# Side-chain requirements of a nanobody against a hemerythrin-like protein

The target was a hemerythrin-like domain-containing protein from Actinomycetes, possibly a single domain of it.

Target sequence: MSPTQDVVEMILEDHRTMEDLLRLMRSTEADRQSALHDFAHLMIAHGEAERASVHPVLISFEDVDTVEHIENAHQEAVKVLLALLQVEEIGSAEWDWRLQQLASVTARHTDEEERTLVNRVRESLSRPCREELGVGYARTEADLLTARCGSVANVHRIVHAAAPVC

Starting nanobody: QVQLQESGGGLVQAGGSLRLSCAASGSTFSIDSMGWYRQAPGKEREFVAGISVDGRPSYADSVKGRFTISRDNDTVYLQMNSLKPEDTAVYYCAAFLEGPDRSSTSYYYWGQGTQVTVSS

The site was largely helical, with target Val80, Ala83, Ala93 and Trp97 offering nonpolar surface among Glu76, Glu94, Asp96, Arg98, Gln101 and Arg108. Numbering is sequential along each chain rather than by antibody convention. All structures and outcomes were computed predictions, not measurements.

## Mutant 1

Binder Ser58, which grazed target Trp97, became Phe, and Tyr108, which contacted target Val80, Ala83, Arg98 and Gln101, became Asp. The predicted verdict was improvement, and both were kept. In a shifted pose, Phe58 covered target Asp96 and Trp97, while Asp108 formed a salt bridge with target Arg98. Aromatic burial and charge pairing may both have helped.

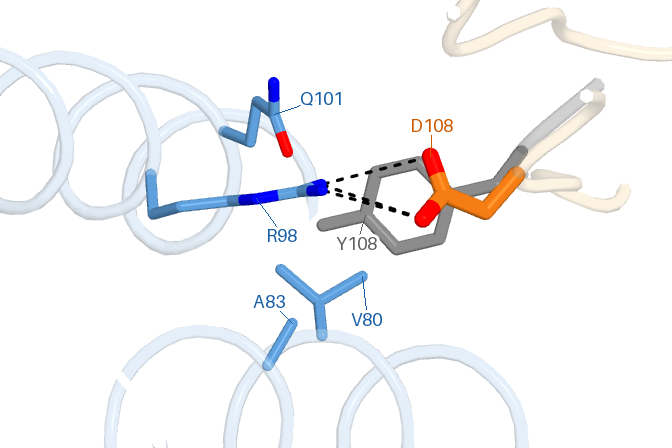
Tyr108 to Asp, with the old side chain gray, the new orange, and target Val80, Ala83, Arg98 and Gln101 blue. In every panel, a dashed line is a polar contact in that particular model; the discussion ignores those that don't recur across predictions.

## Mutant 2

Gly50 to Arg and Tyr107 to Lys altered residues that brushed target Trp97 and Glu76, respectively. The pair greatly worsened modelled binding. No reliable pose emerged; arginine may have lacked room beside the target's tryptophan.

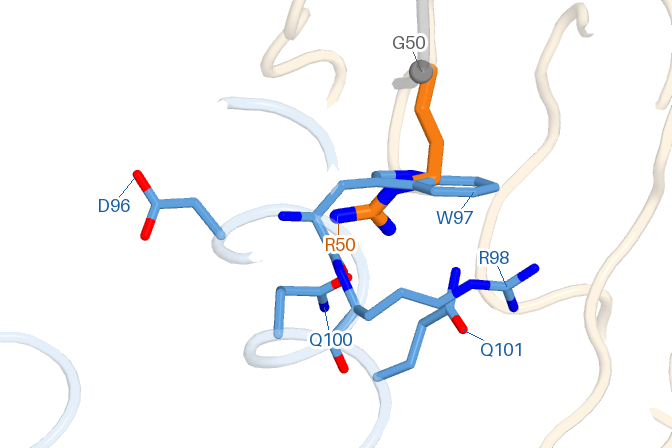
Gly50 to Arg, overlaid on the earlier pose near target Asp96 and Trp97.

## Mutant 3

Tyr59 to Phe, Glu98 to Ile and Thr105 to Glu changed residues that respectively grazed target Ala93, paired with Arg108 and rested against Glu76. Predicted binding ended up better, and all three were retained. Ile98 still lay against target Arg108, which gained hydrogen bonds to the binder backbone at Gly99 and Pro100, possibly outweighing the lost salt bridge.

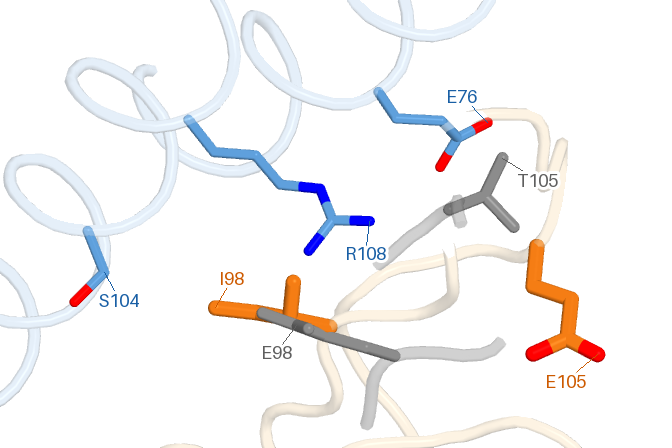
Glu98 to Ile and Thr105 to Glu, with target Glu76 and Arg108.

## Mutant 4

Ser33 to Pro, Phe96 to Trp and Leu97 to Ala came together. Ser33 had contacted target Trp97 and hydrogen-bonded to Gln101; Phe96 had met target Val80, Gln101 and Val105; Leu97 had no lasting partner. Per the model, affinity probably fell. Binder Trp96 reached target Lys79, but the pose shifted and Ile98 left target Arg108, perhaps to accommodate the larger ring.

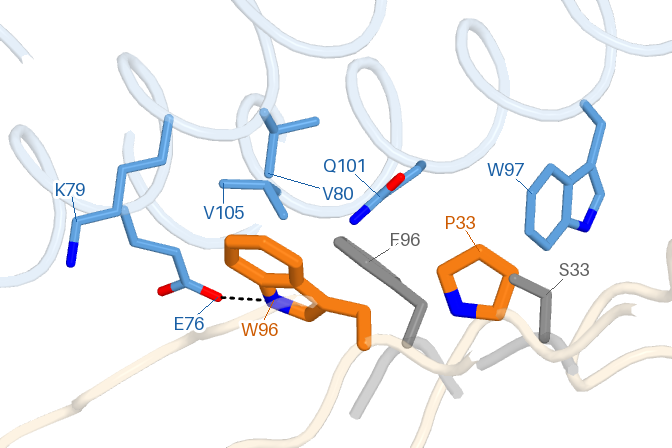
Phe96 to Trp and Ser33 to Pro, with target Val80, Trp97 and Gln101.

## Mutant 5

Ser33 to Pro and Phe96 to Trp, both beside target Gln101, recurred with Val53 to Pro, outside the interface. This mutant was predicted to engage less tightly than the best design so far. Losing the hydrogen bonds to target Gln101 and Arg108 may explain this.

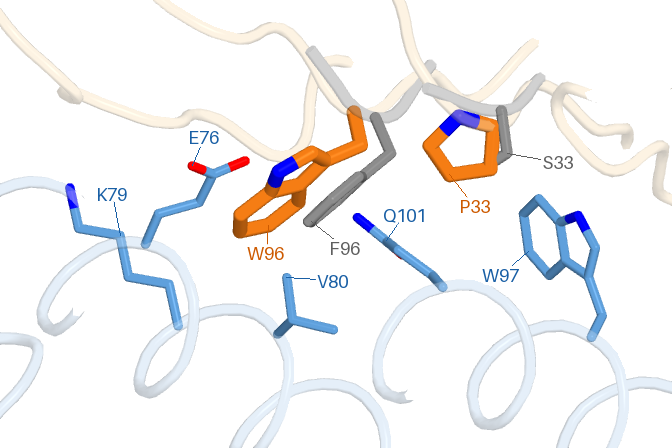
Phe96 to Trp and Ser33 to Pro near target Val80 and Trp97, with the old binder superimposed.

## Mutant 6

Binder Phe58, lying against target Ala93, Asp96 and Trp97, became Asp, and Tyr107, against target Glu76, Val80 and Val105, became Gly. The computed verdict was impairment. Gly107 made no stable contact, and Asp58 exchanged aromatic packing for probable repulsion from target Asp96.

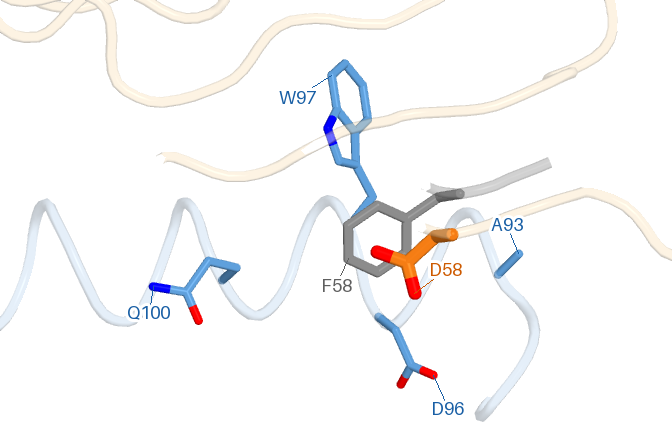
Phe58 to Asp, with target Ala93, Asp96 and Trp97.

## Mutant 7

Ser33 to Pro, beside target Trp97, was combined with Phe96 to Trp and Tyr107 to Gly, both beside target Val80. The combination improved modelled binding and became the best design so far. In a shifted pose, binder Trp96 hydrogen-bonded to target Glu76 and contacted Lys79, Val80, Ala83 and Gln101. Each substitution had appeared in a poorer mutant, suggesting interdependence: removing the tyrosine may have made room for the tryptophan.

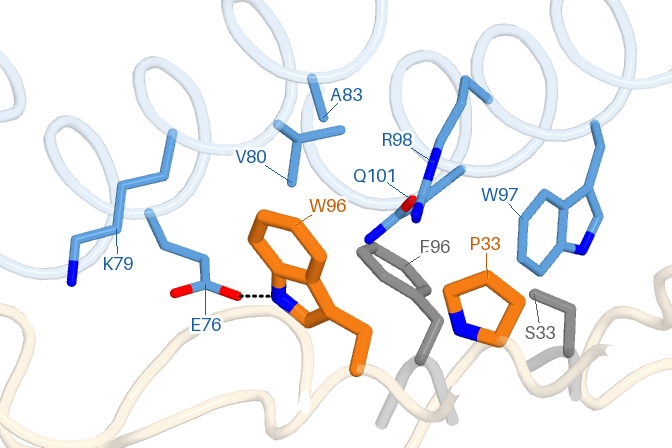
Phe96 to Trp and Ser33 to Pro, with target Glu76, Val80 and Trp97.

## Mutant 8

Asp32 to Leu, Ser52 to Arg and Leu97 to Ile affected light contacts with target Gln101 and Ser104, Gln100, and Glu76, respectively. The binder fared far worse in prediction. It could not be placed reliably, leaving the cause unresolved.

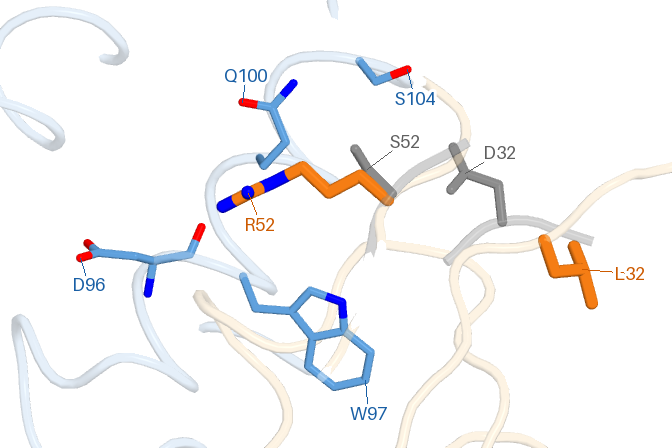
Ser52 to Arg and Asp32 to Leu, overlaid on the earlier pose near target Gln100 and Ser104.

## Mutant 9

Arg56 to Trp, Trp96 to Ser and Arg102 to Leu replaced residues that respectively grazed target Gln100, covered the Val80 patch and rested on Asn72. According to the model, affinity dropped sharply. Trp56 and Leu102 made little contact, and Ser96 only hydrogen-bonded to target Gln101, suggesting that lost packing was costly.

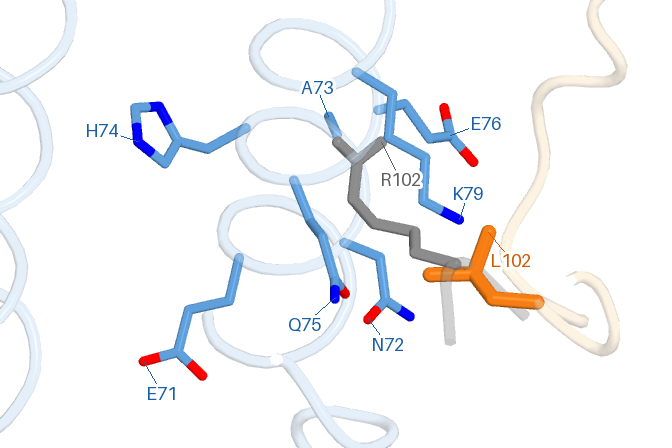
Arg102 to Leu, with target Asn72 and Lys79.

## Mutant 10

Gly35 to Asn and Ile51 to Tyr, both bordering target Trp97, accompanied Ser103 to Thr, which had no steady partner. Predicted engagement was far weaker than in the best design so far. No dependable pose resulted, so crowding at the target's tryptophan remained conjecture.

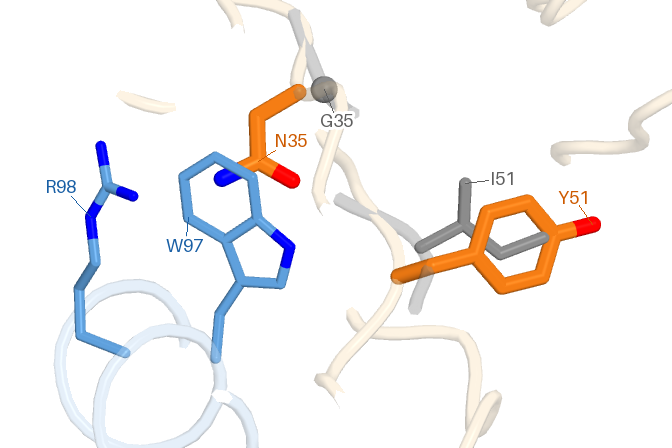
Gly35 to Asn and Ile51 to Tyr, overlaid on the earlier pose near target Trp97 and Arg98.

## Mutant 11

Binder Pro33, against target Trp97 and Gln101, became His, and Asp54, skimming target Gln100, became Leu. The predicted result was impairment. His33 added packing with target Gln100, but contacts with target Asn72 and Glu76 were lost, perhaps because its bulk unsettled the interface.

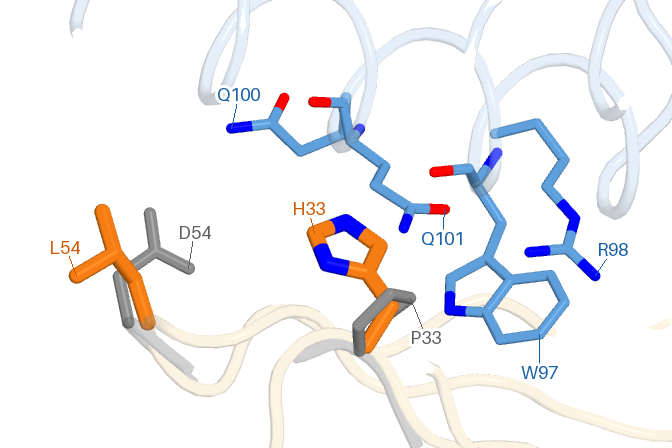
Pro33 to His and Asp54 to Leu, with target Trp97, Gln100 and Gln101.

## Mutant 12

Pro33 to Ala, Gly35 to Ala and Phe58 to Tyr all altered neighbours of target Trp97. They left modelled binding about the same and were not adopted. All three new residues lay against that ring, which apparently tolerated conservative changes around it.

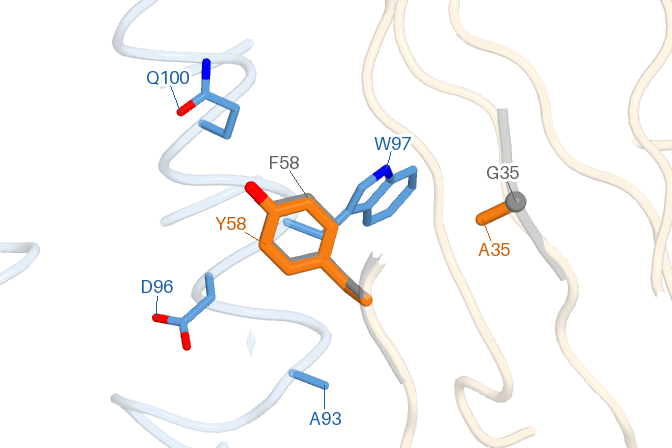
Phe58 to Tyr and Gly35 to Ala, with target Asp96 and Trp97.

## Mutant 13

Trp96 to Met, on the target's Val80 patch, came with Asp32 to Leu and Ile98 to His, marginally in contact with target Ser104 and Arg108, respectively. Computed binding ended up worse. Met96 lay against target Trp97, Arg98 and Gln101, and vacating the patch plausibly contributed.

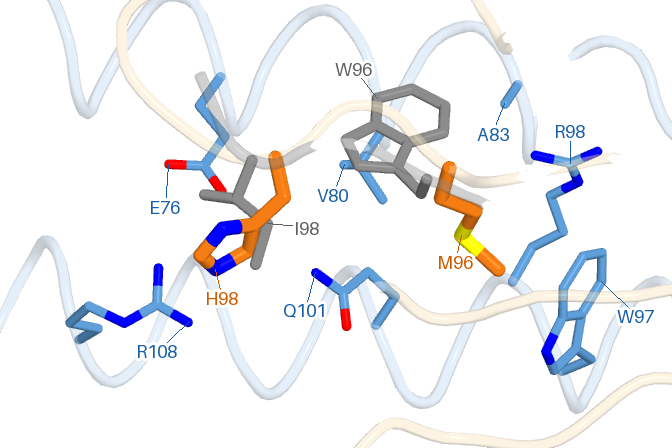
Trp96 to Met and Ile98 to His, with target Val80, Trp97 and Arg108.

## Mutant 14

Arg56 to Lys and Leu97 to Phe changed residues that only brushed target Gln100 and Glu76, respectively. Per the model, affinity was essentially unaltered, and neither was kept. Both stayed peripheral, which probably explained the tolerance.

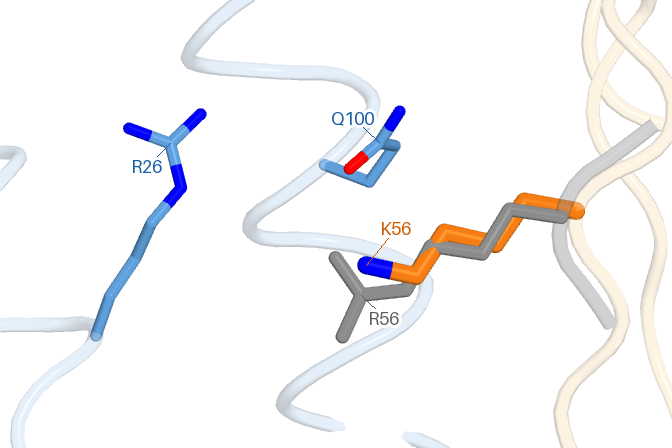
Arg56 to Lys, with target Arg26 and Gln100.

## Mutant 15

Binder Asp108, salt-bridged to target Arg98, became Asn, alongside the peripheral Asp32 to Ile and Ser103 to Thr. This mutant was predicted to hold the target far less tightly. Asn108 kept only a hydrogen bond to target Arg98, suggesting that the charge mattered, although no mutant isolated it.

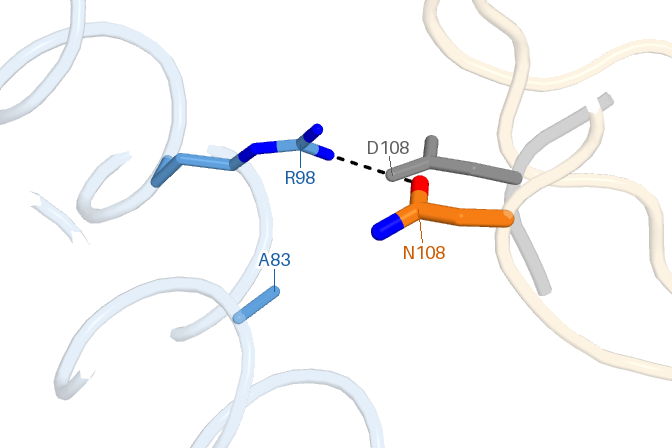
Asp108 to Asn, with target Ala83 and Arg98.

## Mutant 16

Pro33 to Leu and Gly50 to Ser, both beside target Trp97, joined Asp54 to Phe, near target Gln100. The modelled verdict was severe impairment. Leu33 contacted target Trp97, Gln100 and Gln101 in a different pose, possibly forced by the added bulk.

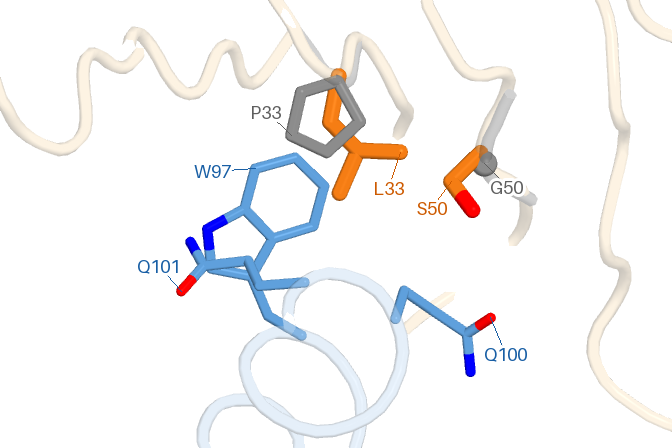
Pro33 to Leu and Gly50 to Ser near target Trp97 and Gln100, with the old binder superimposed.

## Mutant 17

Phe58 to Asn, Trp96 to Asn and Arg102 to Lys replaced residues resting on target Trp97, Val80 and Asn72, respectively. Together they greatly weakened predicted binding. Lys102 moved to target His69, while the asparagines retained only target Trp97 and Gln101, probably being too small and polar to replace aromatic rings.

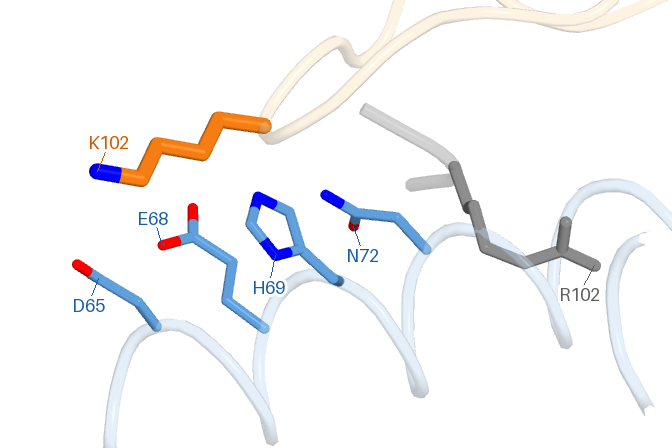
Arg102 to Lys near target His69 and Asn72, with the old binder superimposed.

## Mutant 18

Binder Gly50, which grazed target Trp97, became Leu, and Phe58, which covered it, became Ser. Expected binding ended up far worse. No trustworthy pose was obtained, though crowding and lost aromatic packing were both plausible causes.

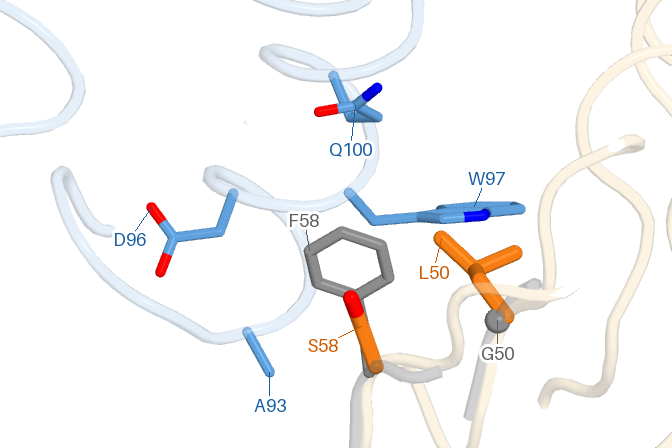
Phe58 to Ser and Gly50 to Leu, overlaid on the earlier pose near target Asp96 and Trp97.

## What the target wants from a binder

Mutant 7 was the best overall, with a confidently modelled interface and far better predicted binding than the starting nanobody.

Final sequence: QVQLQESGGGLVQAGGSLRLSCAASGSTFSIDPMGWYRQAPGKEREFVAGISVDGRPFFADSVKGRFTISRDNDTVYLQMNSLKPEDTAVYYCAAWLIGPDRSSESGDYWGQGTQVTVSS

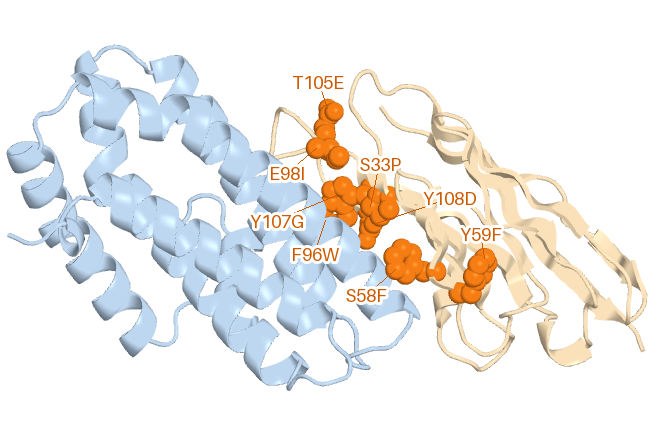
The final complex, with the target pale blue, the binder pale orange, and side chains differing from the start as orange spheres.

The predictions favored an aromatic residue at binder position 58 and a compact one, Pro or Ala, at 33, surrounding target Trp97 together with framework Tyr37 and Phe47. They also favored Trp at binder position 96 over the target's Val80 patch, when accompanied by Gly107, and an acidic side chain at 108 facing target Arg98.

They disfavored enlarging binder Gly50, adding bulk at 33, placing small polar residues at 58 or 96, and neutralizing Asp108. Because substitutions always came in groups, these preferences for individual positions remain inferences.